The target was a DUF3806 domain-containing protein from Chloroflexota.

Target sequence: MPTESLQFLPPTQARQLAELADRARLSLSRFASVDVMFDAVGLQMLDEWIDRHLHQFPQPSRDIVTVWGAFLGEVFRRRFHGEWAIDASQRKPRLGVVCPRDQRGLLFIDVMEQVQRRIKHDMQESLAFYYAEKSVEIREVEL

Starting minibinder sequence: MIRVDLDDPRVEILSEIRAPVSPRKISTLYLVRLRRRLIAVNIIRTFYRDGSVRIRQYTKEIKISR

The two are predicted to dock like this:
């Protein structure tokens, strides 16, 4: 992935995404009656929230989709010391989180694309699965 | 989709993360190794008031590019 196509978000915009994610975390915490964290368990709970939302609103608003993407990105940002960024390497710029890999290089986490895949393909493309898959990729777990 | 029998002695469970995602539903996410393959397994258990349990399994092989 070419690093010169990455545009790190200004601090104010990155903070706005983190605040959006934290509001989602607090909402999840109220509904679950537990303290939801930015981790794998939190993503399992977000997957349930998405499932309930889609049952009632099969075409979720752009705003709620952004909330889900912000939560996913904030998990990666905190767990893998990532940074919010725009990947401008393609025709349409993509919002996500750039994470350093344990051995070498960077990995771009395309949070909005993954949320769209979750909506389209249900639990087969769950956010928790995505986190597990990318965690293996970042840490380069051996077979 | 690959079905994984978690009781199979050839399945090595590398991690297990259990979340009570709703009052009557538990999602357990496993990362397993089977014959040099890495597979993510999500077991979703729904507990109904009549005592019955619905179990759904989702799996995804994790491809590692060396």
């Amino acid at each position: 992935m070419p690093t010169e196509s990455l545009q790190f978000l200004p601090p104010t915009q990155a903070r706005q995404l983190a605040e959006l994610a934290d509001r989602a975390r607090l909402s999840l915490s109220r509904f679950a009656s537990v303290d939801v964290m930015f981790d794998a368990v939190g993503l399992q709970m977000l997957d349930e929230w998405i499932d309930r939302h889609l049952h009632q609103f099969p075409q979720p608003s752009r705003d709620i989709v952004t909330v889900w993407g912000a939560f996913l990105g904030e998990v990666f940002r905190r767990r893998f010391h990532g940074e919010w960024a725009i990947d401008a390497s393609q025709r349409k710029p993509r919002l996500g989180v750039v994470c350093p890999r344990d051995q070498r290089g960077l990995l771009f986490i395309d949070v909005m694309e993954q949320v769209q895949r979750r909506i389209k393909h249900d639990m087969q493309e769950s956010l928790a699965f995505y986190y597990a898959e990318k965690s293996v990729e970042i840490r380069e777990v051996e077979l | 989709m690959i079905r994984v029998d978690l009781d199979d002695p050839r399945v090595e469970i590398l991690s297990e993360i259990r979340a009570p995602v709703s009052p009557r539903k538990i999602s357990t996410l496993y990362l397993v190794r089977l014959r040099r393959r890495l597979i993510a397994v999500n077991i979703i258990r729904t507990f109904y008031r009549d005592g019955s349990v619905r179990i759904r399994q989702y799996t995804k092989e994790i491809k590692i590019s060396r």

All structures and binding changes described here were computed predictions, not laboratory measurements.

The first variant changed R to G at binder position 36 and I to V at position 64, and was predicted to leave binding about the same. Both sites lay in loops. R36 had only grazed target L143, and glycine made no steady contact. I64 had packed against target V136 and L143, whereas the shorter valine just brushed V136. Binder L31 also lost target V136, and binder R33 lost its hydrogen bond to the backbone of target E142. These contacts appeared dispensable, and the starting design remained the baseline.

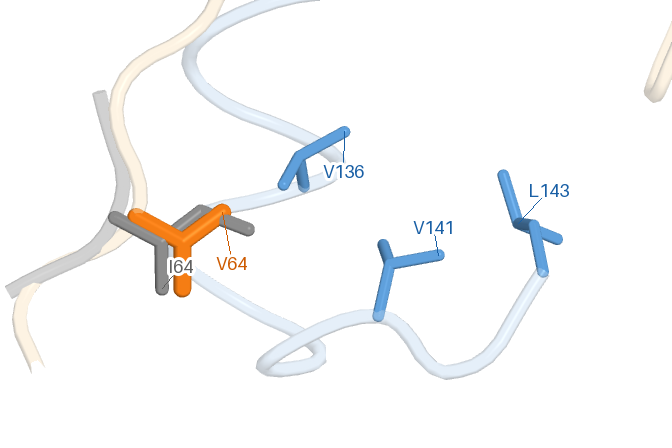
I to V at binder position 64 near target V136, V141 and L143, with the old side chain in gray, the new one in orange and target residues in blue. Each close-up shows one of several predicted models, with close polar atoms joined by dashes; the description keeps to bonds found in a majority of the models.

Mutating L to E at position 29 and S to R at position 65 was predicted to strengthen binding, and both mutations entered the baseline. On the second strand, glutamate lay against target A128 and F129 as leucine had, presumably through its methylene groups. Neither residue at loop position 65 made steady contact. Binder I17 gained target V41 and binder I62 gained target A132, while the backbone hydrogen bond from binder S27 to target Q44 disappeared, as did the target contacts of L31 and R33. These shifts did not clearly explain the gain, and neither mutation could be credited alone.

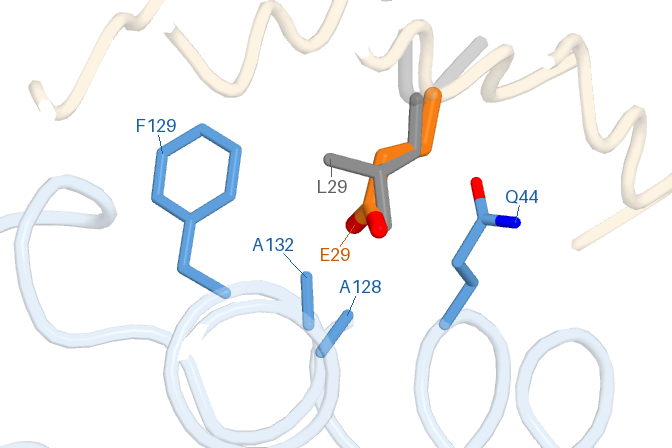
L to E at binder position 29, with target Q44, A128, F129 and A132.

P to L at position 20, on the first strand, was predicted to weaken binding. Proline had packed against target M45, which leucine scarcely reached. Binder A19, I62 and I64 also lost their respective contacts with target V41, A132 and L143. The proline ring may have held the backbone in a shape that suited this surface, something a flexible hydrophobic side chain could not do.

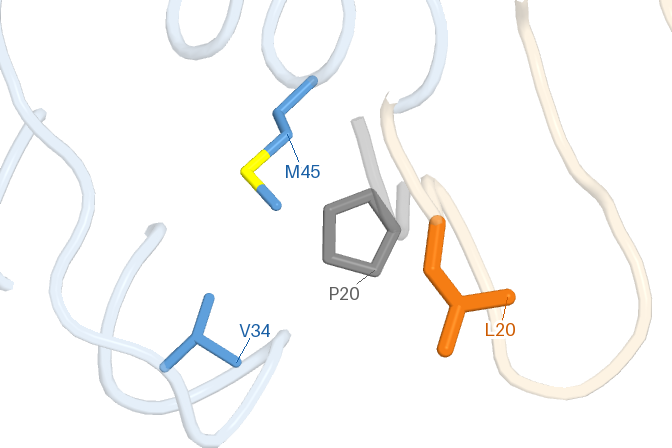
P to L at binder position 20, beside target V34 and M45.

The next variant combined A to V at position 40, I to K at position 62 and I to V at position 64. It was predicted to weaken binding greatly, and no reliable bound structure emerged. In the baseline, binder A40 on the third strand rested on target F129, I62 in the C-terminal loop covered target A132, E133 and V136, and I64 met target L143. Valine at 64 had been tolerated earlier, so added bulk at 40 or a charge at 62 was the likelier cause.

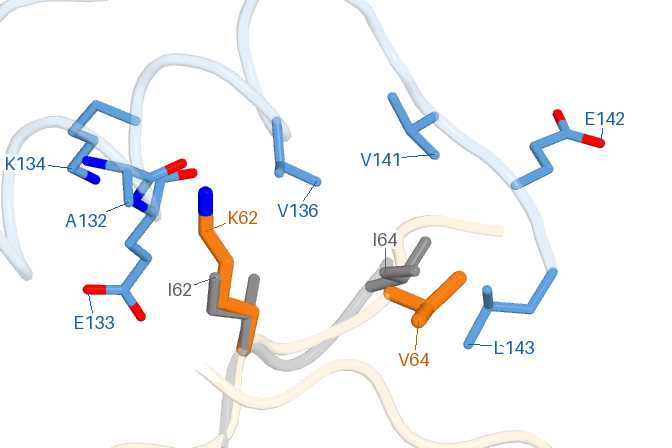
I to K at binder position 62 and I to V at position 64, laid onto the baseline pose, with target A132, E133, V136 and L143 among the residues drawn.

Changing I to E at position 44, K to R at position 60 and R to L at position 66 was also predicted to weaken binding severely. The complex could not be modelled with confidence. Binder I44 had lightly touched target M123, and R66 had no steady partner. K60, on the fourth strand, had packed on target F129 and formed salt bridges with target E125 and E133, despite the like charge of target R117 nearby. Arginine's broader tip might have fitted this site poorly, or glutamate might have been unfavorable beside the nonpolar M123, but the effects were not separated.

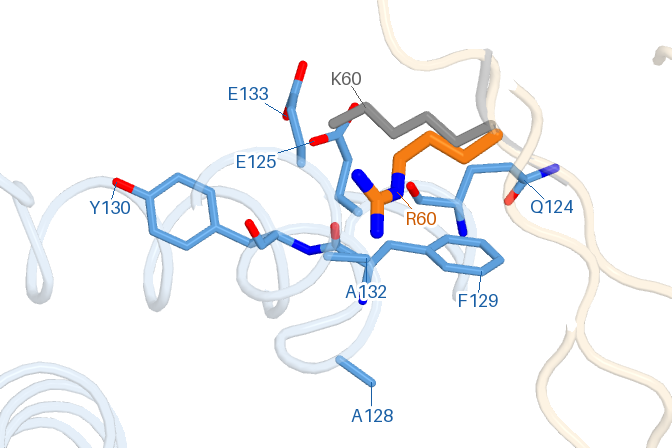
K to R at binder position 60, laid onto the baseline pose, with target residues including E125, F129 and E133.

Three loop mutations, M to I at position 1, R to K at position 36 and R to S at position 65, were together predicted to weaken binding. The light contact of M1 with target Q124 vanished, K36 grazed target L143 just as arginine had, and position 65 still lacked a steady partner. Binder I64 gained target V136. Such small changes offered no clear explanation, and the baseline was kept.

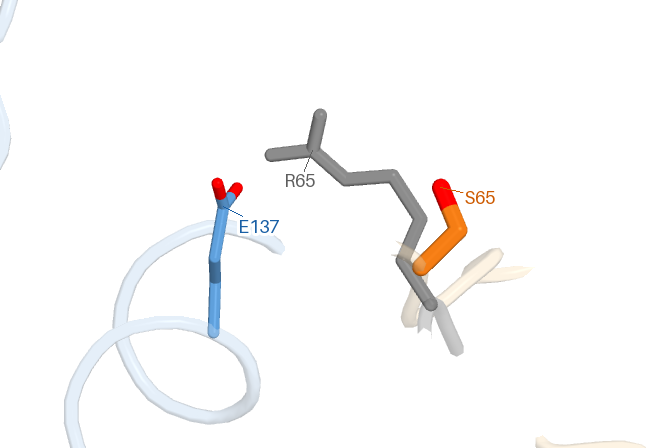
R to S at binder position 65, shown with target E137.

S to A at position 22 was predicted to strengthen binding and was carried into the baseline. This first-strand serine had packed against target F31 and hydrogen-bonded to target R52. Alanine kept only the F31 contact. A small nonpolar side chain apparently suited the aromatic ring better, and the hydrogen bond may have contributed little, as is common where water competes for the same groups.

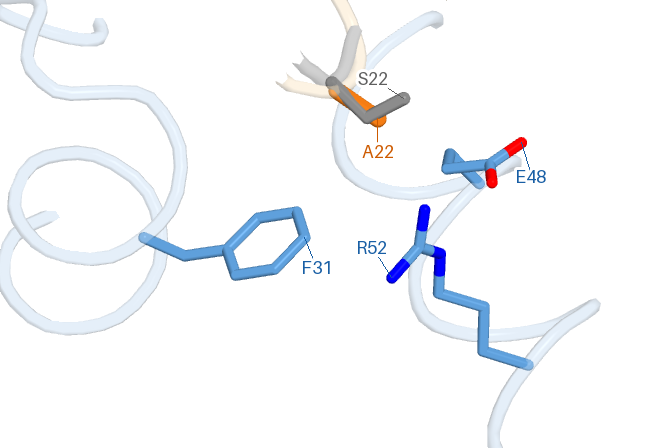
S to A at binder position 22, with target F31, E48 and R52.

A variant with A to L at position 19, E to Q at position 29 and Y to R at position 58 was predicted to weaken binding sharply. Its placement on the target was uncertain. Previously, binder A19 had sat against target V41 and Q44, E29 against target A128 and F129, and Y58, on the fourth strand, against target M123 and F129. Leucine could have crowded the first site, and arginine put a charge where an aromatic ring had covered hydrophobic residues. No single mutation could be held responsible.

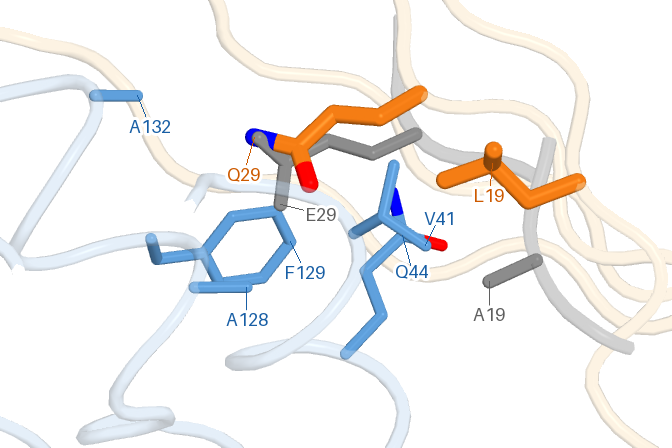
E to Q at binder position 29 and A to L at position 19, with target V41, Q44, A128, F129 and A132.

On its own, I to V at position 62 was predicted to weaken binding. Valine still packed against target E133 and V136 but no longer reached A132. The two side chains differ by a single carbon, which suggested that the full length of isoleucine was needed to cover this stretch of helix.

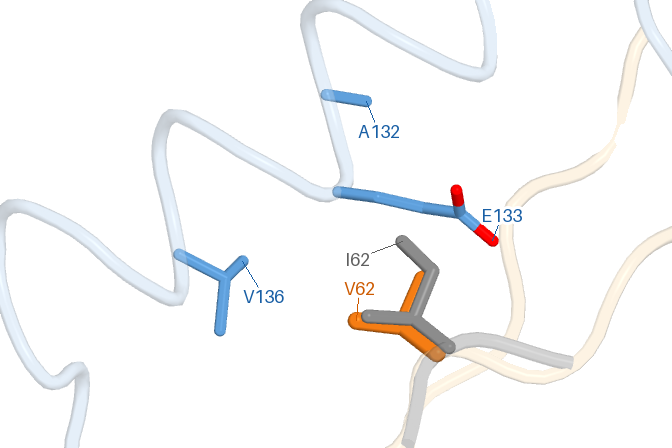
I to V at binder position 62, against target A132, E133 and V136.

A to E at position 19 was predicted to weaken binding greatly, leaving no dependable model of the complex. Alanine had fitted against target V41 and Q44, and glutamate brought both bulk and charge to that site. Together with the earlier leucine-containing variant, this suggested room for only a small side chain.

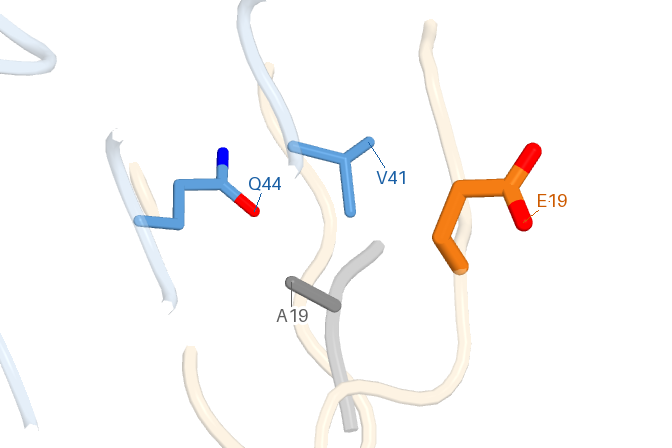
A to E at binder position 19, beside target V41 and Q44.

For A to I at position 40, binding was predicted to weaken substantially. Isoleucine kept alanine's contact with target F129 and extended to target A132 and E133. However, binder E29 lost target A128 and F129, and binder I62 lost target A132. The larger side chain probably acted as a wedge that displaced its neighbors, a reading consistent with the earlier variant carrying valine here.

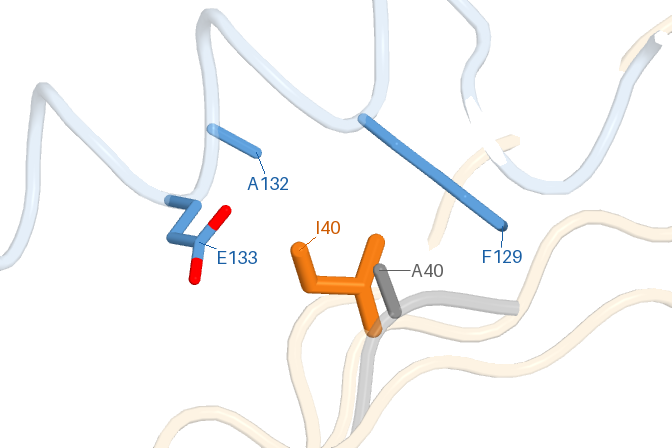
A to I at binder position 40, with target F129, A132 and E133.

Combining V to I at position 41, I to A at position 62 and K to L at position 63 was predicted to weaken binding markedly. Binder position 41, on the third strand, only skimmed target F129 before and after. A62 kept target E133 but lost A132 and V136, and binder M1 lost target Q124. New hydrogen bonds, from the L63 backbone to target E133 and from binder R33 to the backbone of target E142, did not compensate. Given the valine result at 62, further shortening there plausibly contributed.

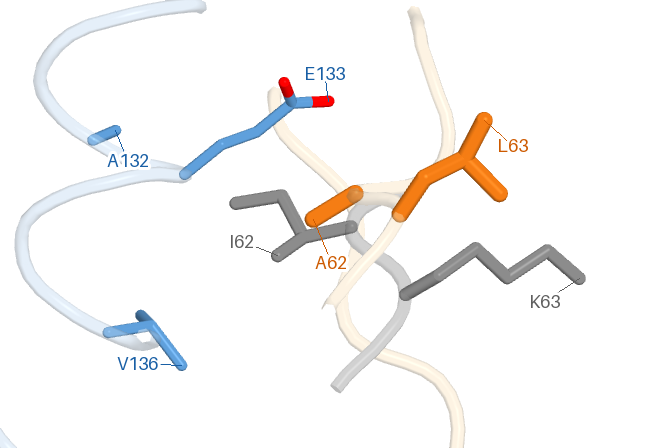
I to A at binder position 62 and K to L at position 63, near target A132, E133 and V136.

S to T at position 27, on the second strand, was predicted to weaken binding. The serine side chain had hydrogen-bonded to target Q44, whereas threonine did so through its backbone instead. Binder A19 lost target V41, and binder E29 lost target F129. Although threonine retains a hydroxyl, its extra methyl group may have disturbed the close fit around Q44.

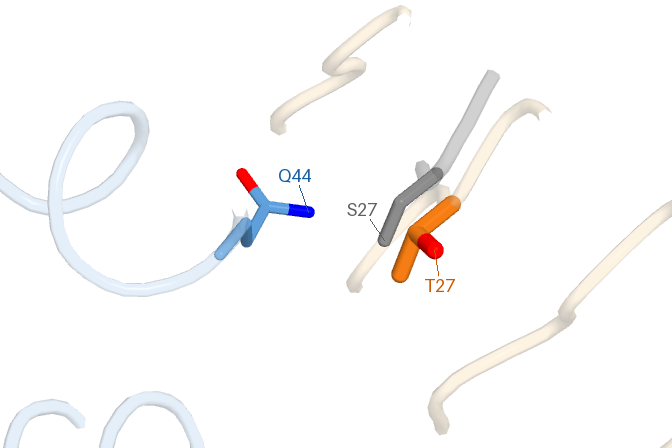
S to T at binder position 27, next to target Q44.

Replacing I with G at position 17 and I with K at position 64 was predicted to weaken binding. On the first strand, glycine preserved the backbone hydrogen bond to target Q44 but gave up packing against target A40 and V41. K64 lost target L143. Elsewhere, binder A19 shifted from target V41 to M45, E29 gained packing and a backbone hydrogen bond with target Q44, and M1 left target Q124. Both mutations removed hydrophobic contact, and either could have accounted for the decline.

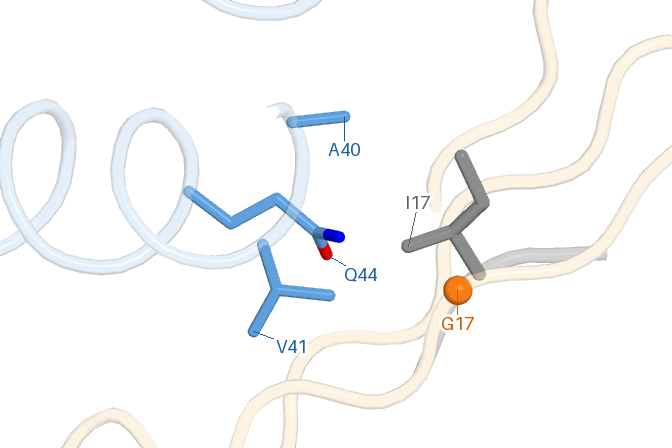
I to G at binder position 17, with target A40, V41 and Q44.

M to Q at position 1 was predicted to have little effect on binding and was not retained. Methionine had packed against target Q124, and glutamine hydrogen-bonded to the same residue. At the chain terminus, the two kinds of contact appeared interchangeable.

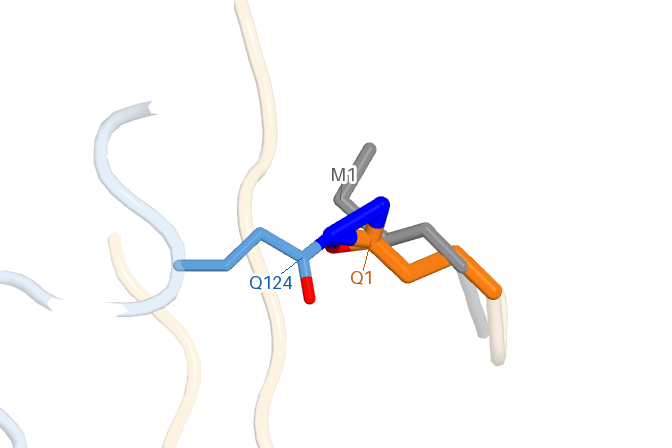
M to Q at binder position 1, beside target Q124.

With I to L at position 64, predicted binding was essentially unchanged, and the baseline stood. Leucine packed against target L143 as isoleucine had. As with valine earlier, this loop position seemed to accept differently shaped aliphatic side chains.

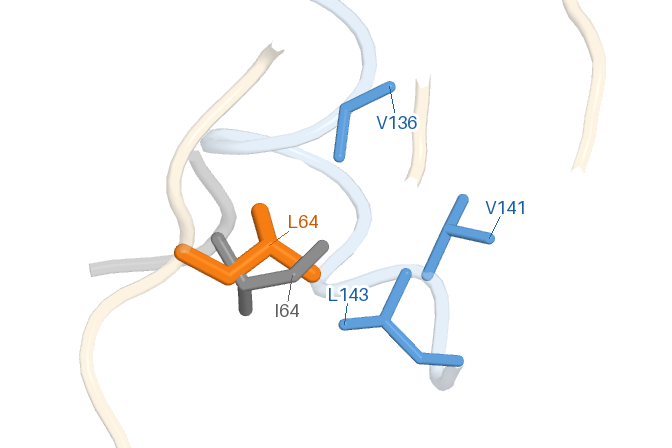
I to L at binder position 64, near target V136, V141 and L143.

The combination of A to M at position 22, E to I at position 29 and V to G at position 41 was predicted to weaken binding greatly. M22 left target F31 for E48 and R52, setting a hydrophobic chain against charged residues. I29 kept target A128 but exchanged F129 for Q44. G41 still skimmed target F129, although glycine tends to destabilize strands. Binder I17 lost target A40 and V41, and M1 lost target Q124, while the starting contacts of binder L31 and R33 and the S27 backbone hydrogen bond returned. The binder appeared to have shifted, but the cause was not isolated.

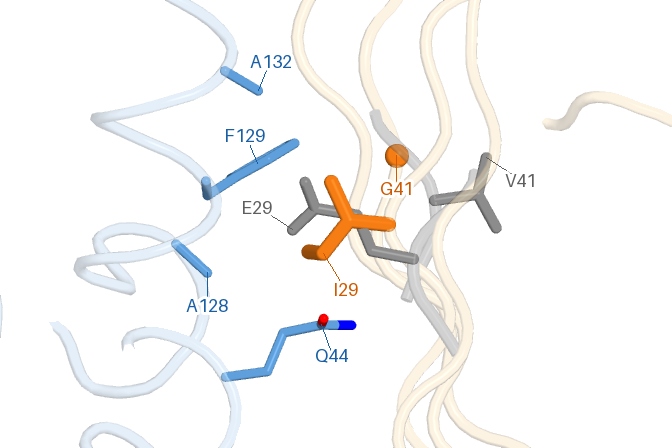
E to I at binder position 29 and V to G at position 41, with target Q44, A128, F129 and A132.

N to I at position 42 was predicted to strengthen binding, and this variant became the baseline. The third-strand asparagine had packed only on target F129, while isoleucine reached both F129 and M123. Replacing a polar amide with a branched nonpolar group probably covered this hydrophobic patch better, even though binder E29 lost its own contact with F129.

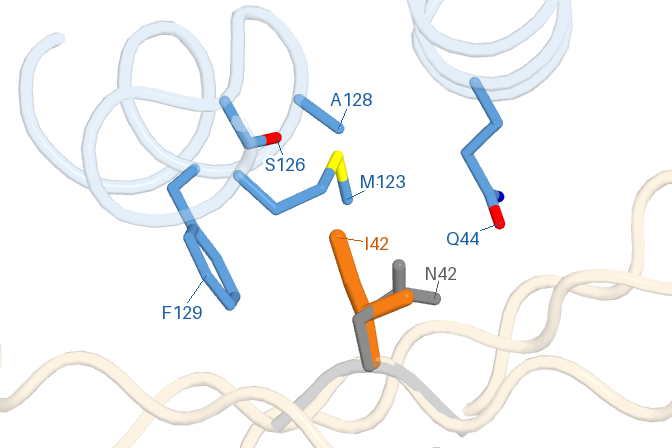
N to I at binder position 42, with target residues including M123, A128 and F129.

R to P at position 18, V to I at position 21 and E to L at position 29 were together predicted to strengthen binding, and all three were kept. On the first strand, P18 brushed target V41 and Q44, where arginine had brushed only V41. I21 packed on target Q44, M45 and E48, as valine had. The restored L29 traded target A128 for F129 and made a backbone hydrogen bond to target Q44. Binder K60 added packing on target E133 and a hydrogen bond to the backbone of target Q124, while I17 lost target V41. Closer nonpolar packing may have helped, but the individual contributions were unresolved.

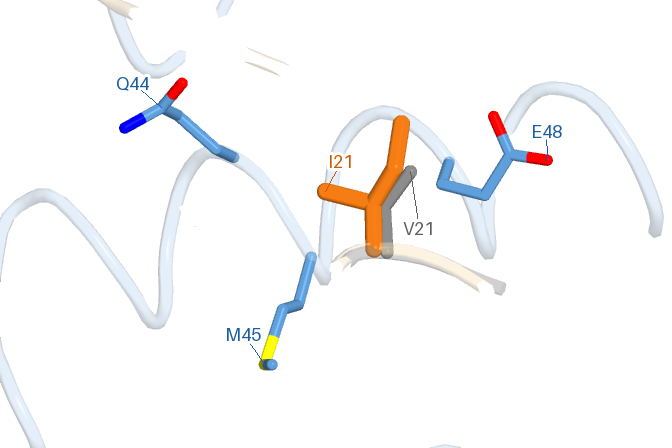
V to I at binder position 21, against target Q44, M45 and E48.

This variant was the best design overall, with a confidently modelled interface and predicted binding far stronger than at the start. It carried P18, I21, A22, I42 and R65, with position 29 back at its original leucine.

Final sequence: MIRVDLDDPRVEILSEIPAPIAPRKISTLYLVRLRRRLIAVIIIRTFYRDGSVRIRQYTKEIKIRR

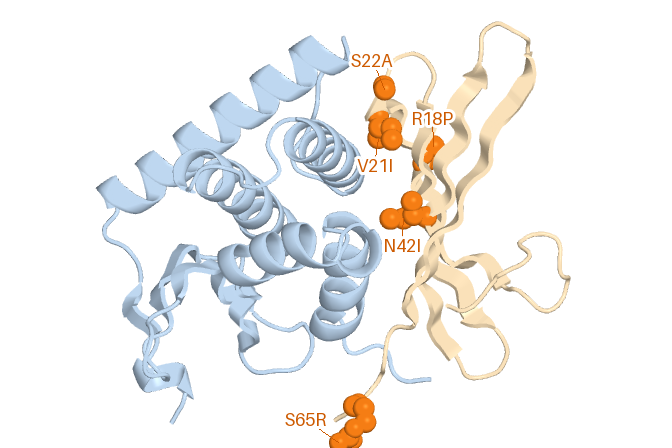
The whole final complex, with the target in pale blue, the binder in pale orange and side chains that differ from the start as orange spheres.

Overall, the predictions favored closely fitted nonpolar side chains on two helical regions of the target. Around target M123 and F129, the best design placed binder L29, A40, I42 and Y58, with I62 extending the cover to target A132, E133 and V136. Single mutations supported isoleucine over asparagine at 42, isoleucine over valine at 62 and a small residue at 40. In the other region, they supported binder A19 against target V41 and Q44, P20 against target M45, and A22 against target F31, with I17 and I21 completing the packing.

Among polar contacts, the predictions favored serine at binder position 27 for its hydrogen bond to target Q44. The best design also kept binder K25 paired with target E48 and K60 with target E125 and E133, and showed a salt bridge from R66 to target E142, though none of these was tested alone. Positions 1 and 64 tolerated substitution, and both leucine and glutamate at 29 appeared in improved designs. The predictions argued against bulk at 40, a large or charged residue at 19, shortening at 62, leucine at 20 and threonine at 27. An added contact was no benefit when it came at the expense of neighboring packing.